# A Minibinder for Chloroplast Translation Initiation Factor IF-1

The target was chloroplastic translation initiation factor IF-1 from Cupressales.

Target sequence: MSTKKNFVTVEGVVTIAYPNGMFLVHLDNDIDVLTVVSGKIRYRTIRVVPGDRVTVELPLYDLSKGRIIYRHPVKRNDDDDFISATDQY

Starting binder sequence: SEQERIDEEQRARIRNIRTHADLLRRQLRRGKLEKALVVQRFVKALLEGLIEVADEVTPALAAEFEQEMRDMKVFLRDAYAEIMRRRAQ

A model of the two together, with the target as the first chain:
Amino acid sequence: MSTKKNFVTVEGVVTIAYPNGMFLVHLDNDIDVLTVVSGKIRYRTIRVVPGDRVTVELPLYDLSKGRIIYRHPVKRNDDDDFISATDQY
Amino acid sequence: SEQERIDEEQRARIRNIRTHADLLRRQLRRGKLEKALVVQRFVKALLEGLIEVADEVTPALAAEFEQEMRDMKVFLRDAYAEIMRRRAQ
Repeated sequence: MSTKKNFVTVEGVVTIAYPNGMFLVHLDNDIDVLTVVSGKIRYRTIRVVPGDRVTVELPLYDLSKGRIIYRHPVKRNDDDDFISATDQY
Repeated sequence: SEQERIDEEQRARIRNIRTHADLLRRQLRRGKLEKALVVQRFVKALLEGLIEVADEVTPALAAEFEQEMRDMKVFLRDAYAEIMRRRAQ
């Protein structure tokens, strides 16, 4: 975790994608936060879906809202026995 | 006023620290050491953010919470050490 002046970042997993472009994220500190994607993610057309691991930026004075600033790449595992192409953005 | 906004934001940071320190205590009691570590780091980041802007608040407000925040710094140090000791067993 890191801190900028009025913000803290924390990782979590997207649990729900809403039709209005908001996402519920279950953060690693066991809180759920309602988020929007950052302008950078929208500009780069990065799609965020449930199950994605993301980094969320939270205002220190209002932890009830957050902004997804990074989507982590999918980790390979044995259950599909495949090597995926890199899609890091 | 601008000063009232600054002070209100600091009170919100203090409330957030209290809430998540209570979560940390709960995780420690439950023996959830990995989750407790994540929460400990999160509270530390919240406290660092509060300290970074502490010179901007009304002196009376700063004095009101000064001892509690010093105690919190000690608590976080001790919690980290306890988590690491228990993980090593």

All structures and binding effects were computed rather than measured.

## The surface around target Val8 and Asn29

The first candidate carried V39T/F42M in the binder's second helix. Val39 had rested against target Asn29, and Phe42 against target Val8, Asn29, Leu58 and Leu63. In the model, the pair appeared to leave the binder far better at binding, and it became the working design.

Thr39 hydrogen-bonded to target Asn29, while Met42 lay among target Val8, Val10, Ile31 and Leu63. Binder Leu23 also reached target Ile31, and binder Gln27 and Lys35 engaged target Asn29. A hydroxyl plausibly suited the polar amide, and flexible methionine may have fitted the hydrophobic patch better than a rigid ring, but neither substitution was tested alone.

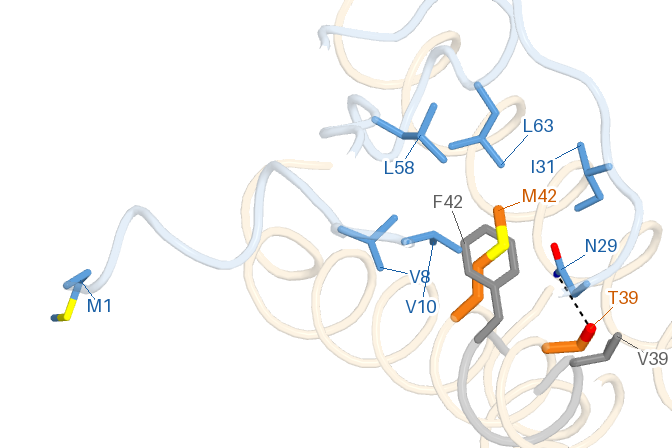
V39T/F42M near target Val8, Val10, Asn29, Ile31 and Leu63, with old side chains gray, new ones orange and target residues blue. These views use one predicted model apiece and draw its polar contacts as dashes; some don't hold up in repeat predictions, and the text doesn't count them.

Next, A45M/E48D altered an alanine touching target Val8 and a glutamate salt-bridged to target Lys5. Predicted affinity decreased, and both substitutions were dropped. Met45 still touched target Val8, but Asp48 had no stable partner, and binder Lys35 left target Asn29. The shorter acid may have been unable to reach the lysine, although methionine could have shared the blame.

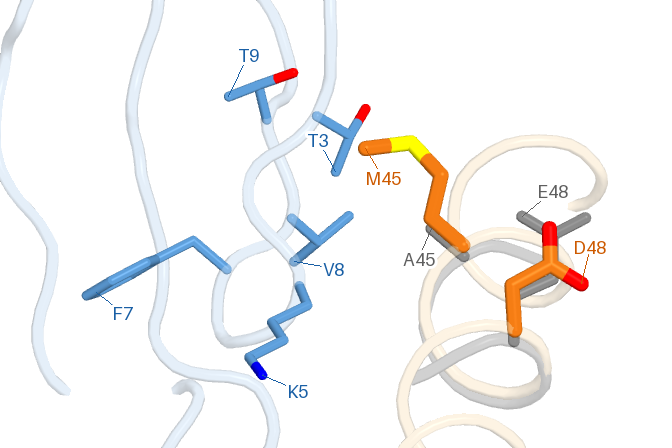
A45M/E48D with target Lys5, Phe7, Val8 and Thr9.

## The first helix and the edges of the interface

L23Y replaced the first-helix leucine that lay against target Ile31. The variant's affinity was estimated to be far lower than that of the working design, so leucine stayed. Tyr23 kept that contact and hydrogen-bonded to the backbone of target Asn29, but binder Met42 lost target Ile31. Accommodating the tyrosine may have cost more in nearby packing than the new bond returned.

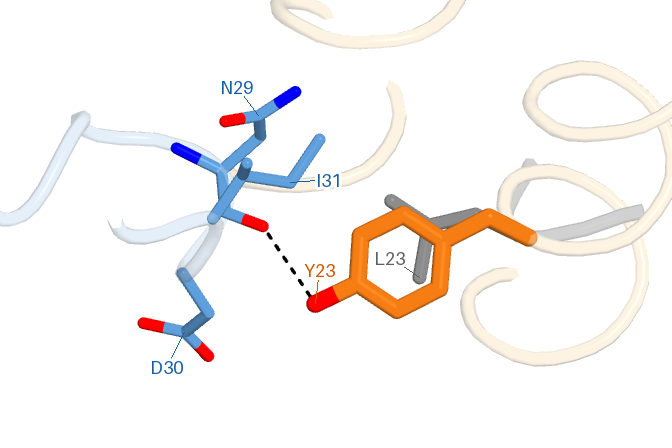
L23Y beside target Asn29, Asp30 and Ile31.

E9D shortened a first-helix glutamate that leaned on target Tyr61. The modelled binder appeared worse at binding, and the substitution was discarded. Asp9 made no lasting contact, binder Val38 lost target Asp28, and binder Met42 lost target Leu63. Because the charge was unchanged, the likely problem was reach.

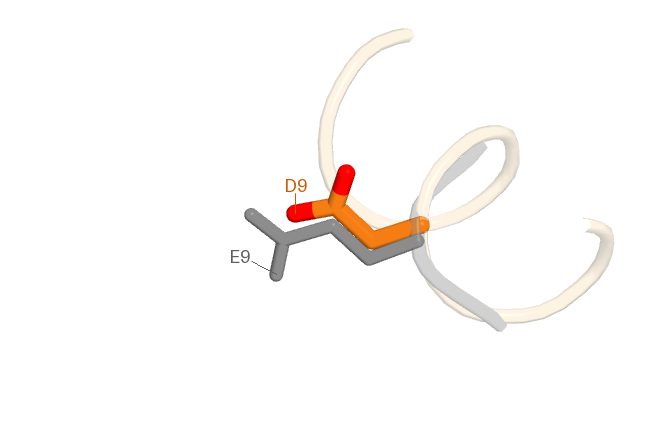
E9D, with the old binder superimposed on the new pose and no target residue near enough to draw.

Q40Y/E52A changed two second-helix residues: Gln40, which had no regular target partner, and Glu52, which lay along target Lys5. Computed affinity fell sharply, and neither substitution was kept. Tyr40 found no partner either, while Ala52 touched target Lys4 and formed a backbone hydrogen bond with it. Binder Val38 and Met42 again lost target Asp28 and Leu63, respectively. The binder may have shifted, but the cause could not be assigned to one substitution.

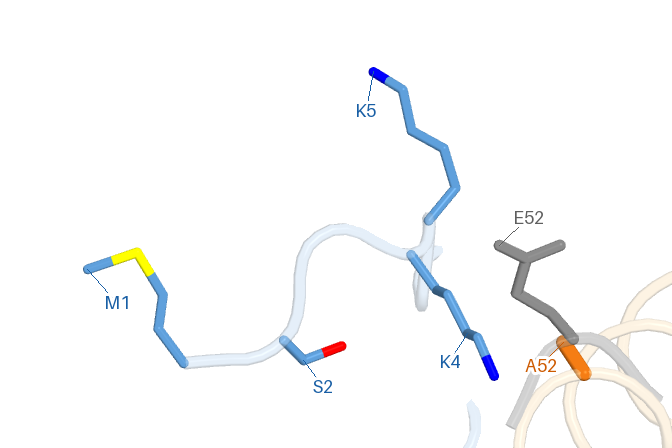
E52A near target Lys4 and Lys5.

In H20I/L23F, both original first-helix residues had touched target Ile31, and His20 also met target Leu63. Estimated affinity was close to that of the working design, which was retained. Ile20 preserved the histidine's contacts, Phe23 touched target Asp30 and Ile31, and binder Leu46 lost target Leu63. Tolerance of phenylalanine suggested that tyrosine's hydroxyl, more than its ring, had been the trouble at position 23, unless Ile20 was compensating.

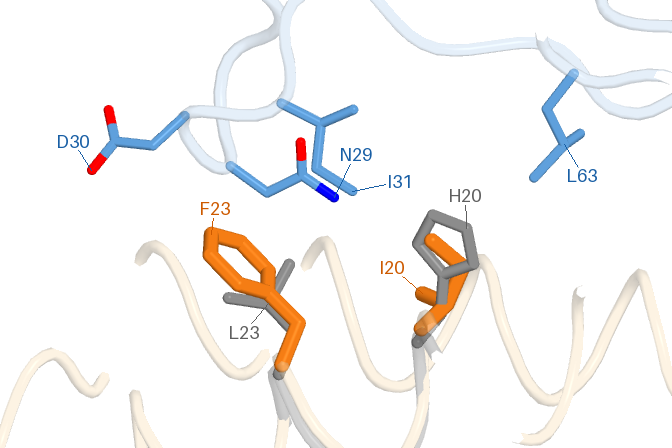
H20I/L23F with target Asn29, Asp30, Ile31 and Leu63.

## Along the target's strands

A45Q/L50A returned to the binder alanine beside target Val8 and trimmed a second-helix leucine that had no consistent target contact. In the model, the binder appeared better at binding, and both substitutions entered the working design.

Gln45 retained target Val8 and hydrogen-bonded to the backbone of target Thr9, although binder Lys35 lost target Asn29 and binder Met42 lost target Leu63. Glutamine's amide can pair with exposed backbone groups on a strand, which the earlier methionine had not done. This offered a plausible explanation, though Ala50 might have contributed without touching the target.

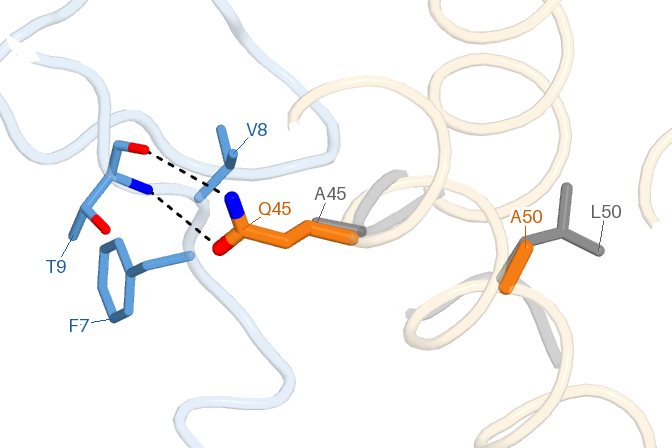
A45Q/L50A with target Phe7, Val8 and Thr9.

M42R replaced the methionine nestled among target Val8, Val10 and Ile31. Predicted affinity decreased greatly, so Met42 remained. The variant could not be placed reliably on the target, leaving its contacts unknown. Burying a charged guanidinium group among hydrocarbon side chains was probably too costly.

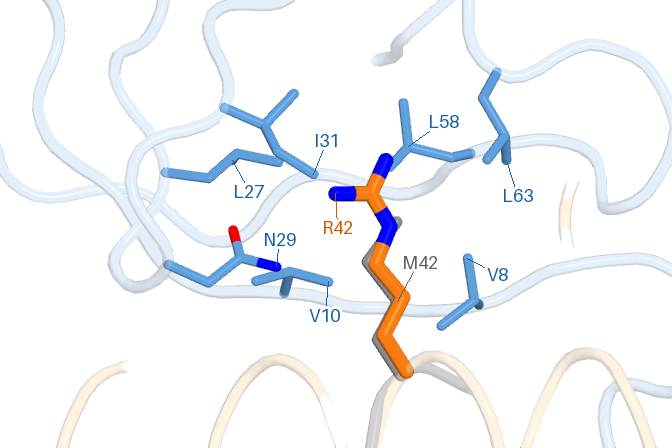
M42R overlaid on the earlier design's pose, among target Val8, Val10, Ile31, Leu58 and Leu63.

A12F/V38Y put an aromatic residue on each helix, where Ala12 had touched target Tyr61 and Val38 had touched target Asp28 and Asn29. Affinity was estimated to be far below that of the working design, and the pair was rejected. Again, no trustworthy bound arrangement emerged. Either ring might have been too large for a space that suited a small side chain.

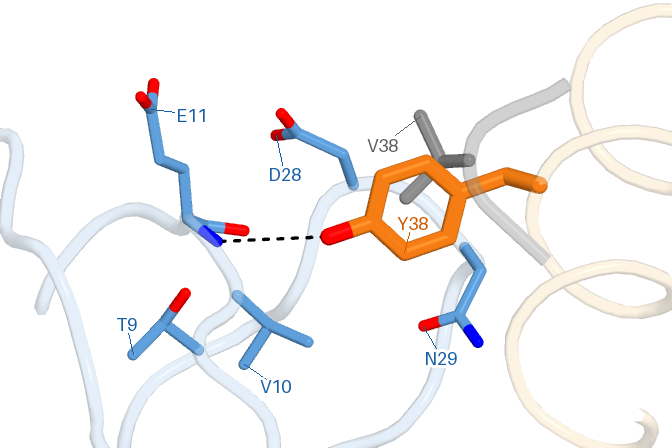
V38Y with target Thr9, Val10, Glu11, Asp28 and Asn29.

S1D/Q27H altered the binder's terminal serine, which had no settled contact, and the glutamine bonded to the backbone of target Asn29. The modelled binder appeared worse at binding, and neither substitution advanced. Asp1 remained unengaged, while His27 kept the bond and touched target Asp30. Binder Leu23 gained target Asn29, but binder Thr39 lost its hydrogen bond to that residue and binder Met42 lost target Ile31. The pair may have unsettled this polar network.

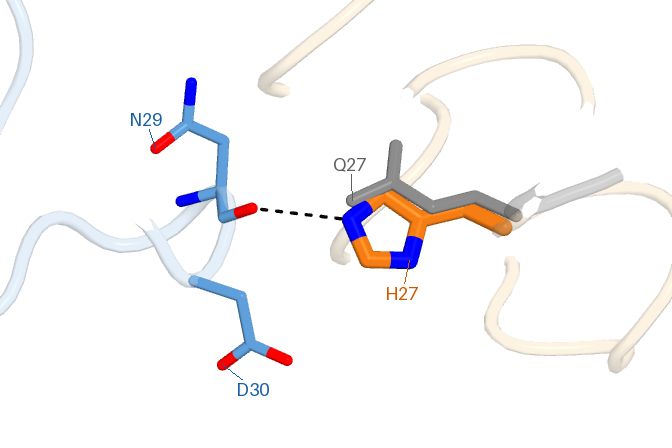
Q27H beside target Asn29 and Asp30.

## The target's N-terminal segment and Leu60 loop

V53N exchanged a second-helix valine that had no persistent target contact in the working design. As a result, predicted affinity increased, and Asn53 was carried forward. It only grazed target Lys4, Lys5 and Asn6, but binder Asp55 gained a salt bridge with target Lys4. An amide probably suited this polar segment better than a hydrophobic group, and part of the benefit may have been indirect.

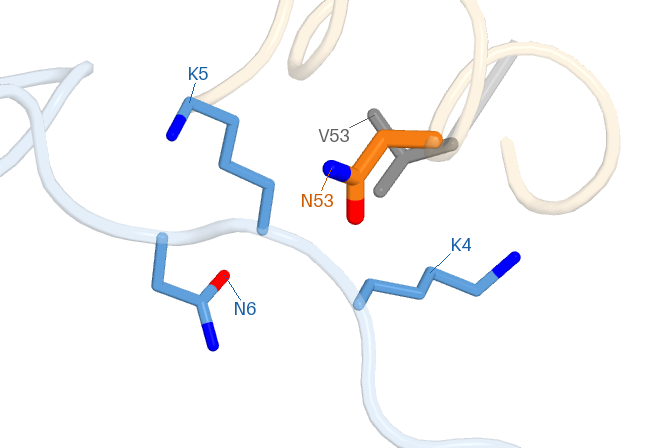
V53N near target Lys4, Lys5 and Asn6.

G49A added a methyl group where the second helix just brushed target Lys5 and Leu60. The variant's estimated affinity was far lower than that of the working design, so glycine stayed. Ala49 pressed against target Leu60, a contact that alone did not explain the loss. The helix possibly approached the target too closely here to accommodate a side chain.

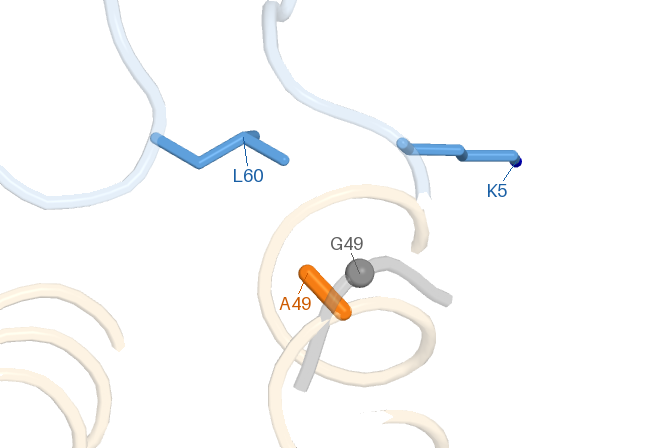
G49A with target Lys5 and Leu60.

R13T replaced a first-helix arginine lying against target Leu60 and Tyr61. In the model, it appeared to improve binding, and Thr13 joined the working design. Threonine kept only target Leu60. Elsewhere, binder Met42 regained target Leu63, binder Glu52 moved from target Lys4 to Lys5, and binder Gln45 gave up contacts with that same Lys5. Removing a long, positive side chain may have let the binder settle more comfortably near the lysine-bearing segment.

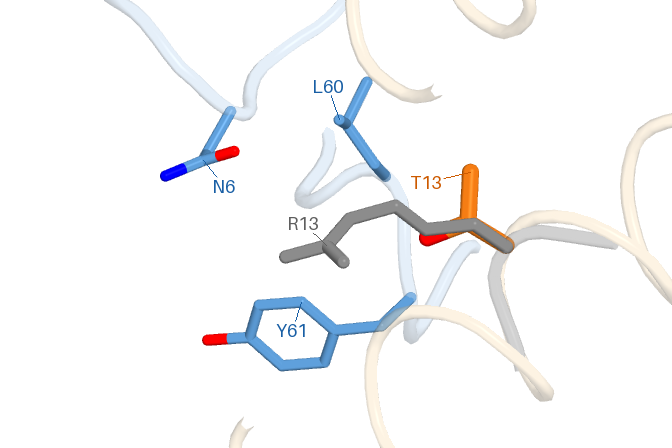
R13T with target Asn6, Leu60 and Tyr61.

## Around the hydrophobic patch

K35Y replaced a second-helix lysine that touched target Asn29 and Asp30 and formed a salt bridge with the latter. Predicted affinity held, and the working design kept lysine. Tyr35 touched both residues without the bridge, while binder Leu23 and Met42 lost target Ile31. The charge pair therefore seemed dispensable, perhaps because the ring supplied compensating surface.

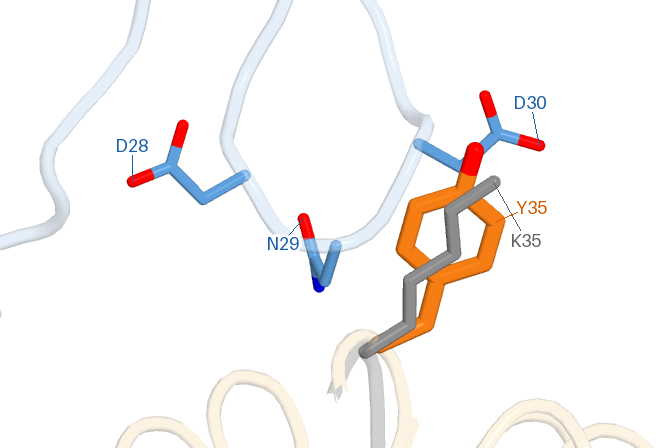
K35Y beside target Asp28, Asn29 and Asp30.

Q45R exchanged the glutamine that touched target Val8 and bonded to the backbone of target Thr9. Affinity was estimated to be near that of the working design, and Gln45 was retained. Arg45 bonded to the backbones of target Lys4 and Phe7 and lay against target Val8 and Leu60. However, binder Thr13 lost target Leu60, and binder Leu46 lost target Val8 and Leu63. The gains and losses apparently balanced.

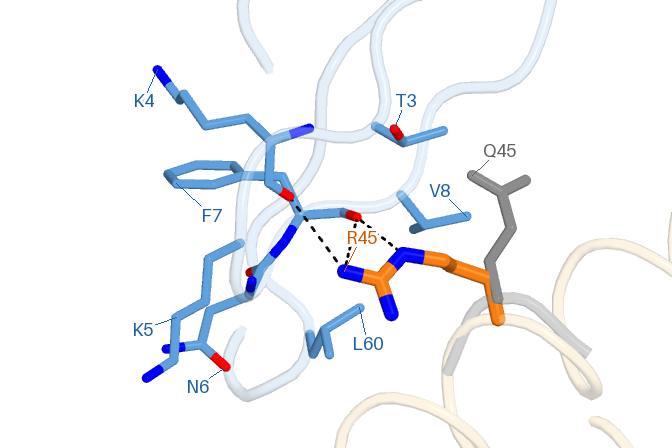
Q45R with target Lys4, Phe7, Val8 and Leu60.

H20M changed a histidine that by now only skimmed target Ile31 and Leu63. The modelled binder appeared no better or worse at binding, so His20 stayed. Met20 made fuller contact with both residues, and binder Met42 regained target Val8. As with Ile20 earlier, a hydrophobic side chain seemed acceptable here without offering an advantage.

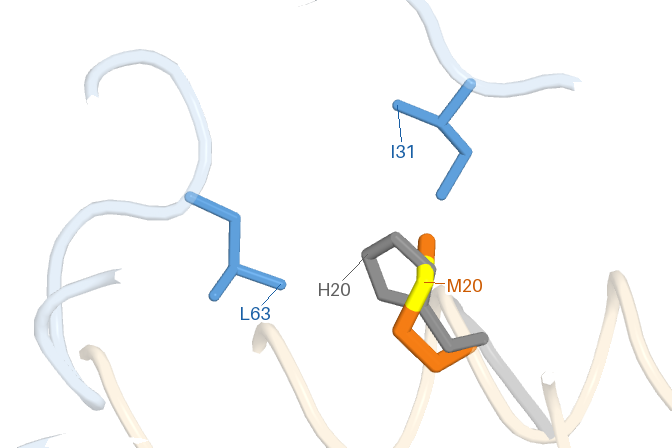
H20M near target Ile31 and Leu63.

G49Y/E56D altered the glycine in light contact with target Leu60 and a second-helix glutamate salt-bridged to target Lys5. Computed affinity dropped steeply, and both substitutions were discarded. Tyr49 met target Lys5, Asn6 and Leu60, whereas Asp56 lost the bridge. Binder Met42 gained target Val8, but binder Thr13 lost target Leu60 and binder Gln45 lost its bond to target Thr9. Crowding at position 49 would fit the alanine result, although the shortened acid may also have mattered.

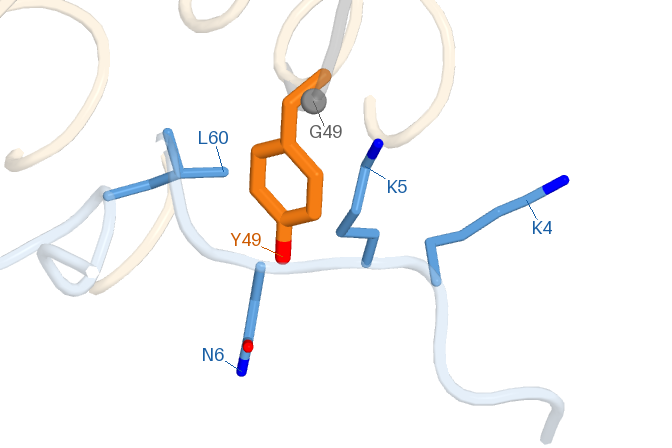
G49Y with target Lys4, Lys5, Asn6 and Leu60.

K35Y/E52D revisited the lysine beside target Asn29 and Asp30 and shortened the glutamate along target Lys5. Estimated affinity was similar to that of the working design, which stood unchanged. Tyr35 again kept both neighbors without a salt bridge, and Asp52 scarcely reached target Lys5. Binder Leu23 and Met42 lost target Ile31, while target Leu63 traded binder Met42 for His20. Close contact from position 52 thus seemed unnecessary in this setting.

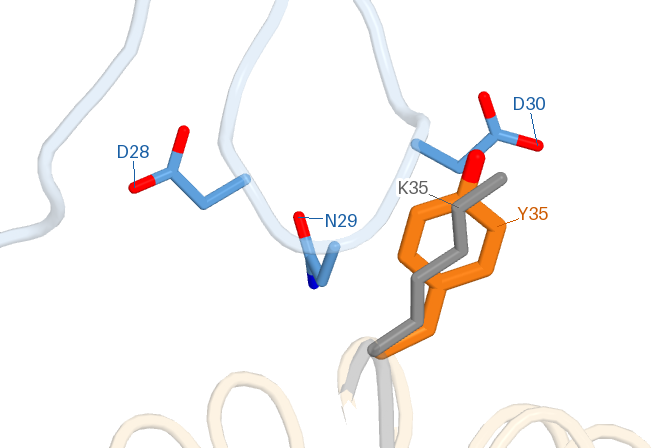
K35Y from the paired substitution, with target Asp28, Asn29 and Asp30.

K35R conserved the charge of the lysine that touched target Asn29 and paired with target Asp30. Predicted affinity held, and the substitution was not adopted. Arg35 reproduced both contacts, including the salt bridge, although binder Glu52 lost target Lys5. The two basic side chains appeared interchangeable here.

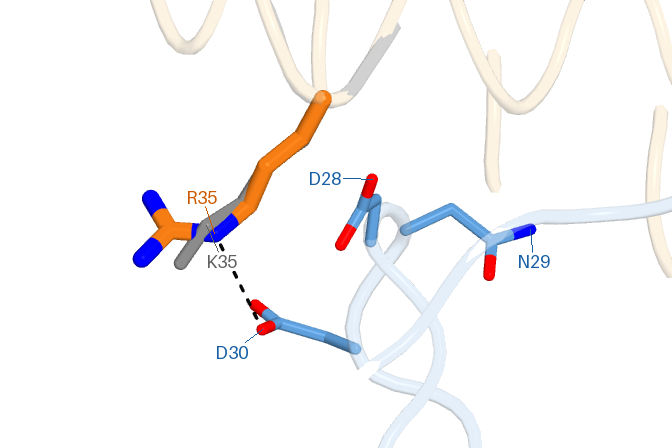
K35R beside target Asp28, Asn29 and Asp30.

## The whole interface

The highest-ranked design was the R13T candidate, which carried R13T/V39T/F42M/A45Q/L50A/V53N relative to the start. It was predicted to bind far better than the starting binder, and its interface was modelled with confidence.

Final binder sequence: SEQERIDEEQRATIRNIRTHADLLRRQLRRGKLEKALVTQRMVKQLLEGAIENADEVTPALAAEFEQEMRDMKVFLRDAYAEIMRRRAQ

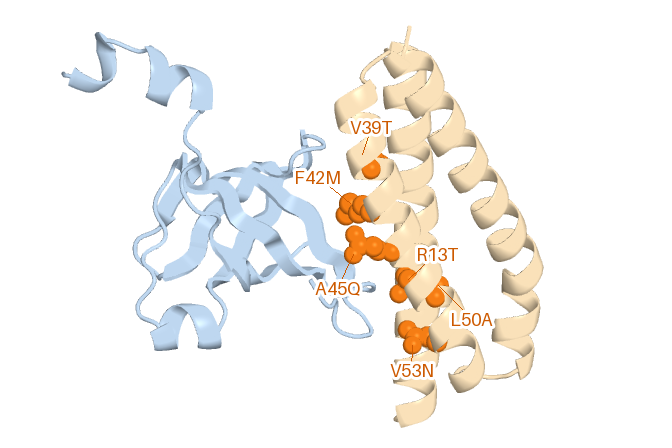
The final complex, with the target pale blue, the binder pale orange and side chains that differ from the start as orange spheres.

The predictions favored a hydrophobic center, with flexible, uncharged Met42 against target Val10, Ile31 and Leu63, flanked by binder Leu23 and Leu46. Around it they favored neutral hydrogen-bonding side chains: binder Gln27 and Thr39 for target Asn29, binder Gln45 for the backbone of target Thr9, and binder Asn53, which bonded to target Asn6 in the final model.

Near target Leu60 and Tyr61, the preferred binder had compact residues in Ala12, Thr13 and especially Gly49, together with the longer Glu9 and a hydrogen bond from Asn16 to the target backbone. Salt bridges joined binder Glu56 to target Lys5 and binder Lys35 to target Asp30, although position 35 also accepted arginine or tyrosine.

The predictions disfavored arginine at binder position 42, tyrosine at 23, aspartate at 9 and even a methyl group at 49. Aromatic rings at 12 and 38 and shorter acids at 48 and 56 were also suspect, as were Q40Y/E52A and S1D/Q27H, but all of these were tested only in pairs. Overall, the predictions favored side chains that matched the available space and polarity over those that simply added contacts.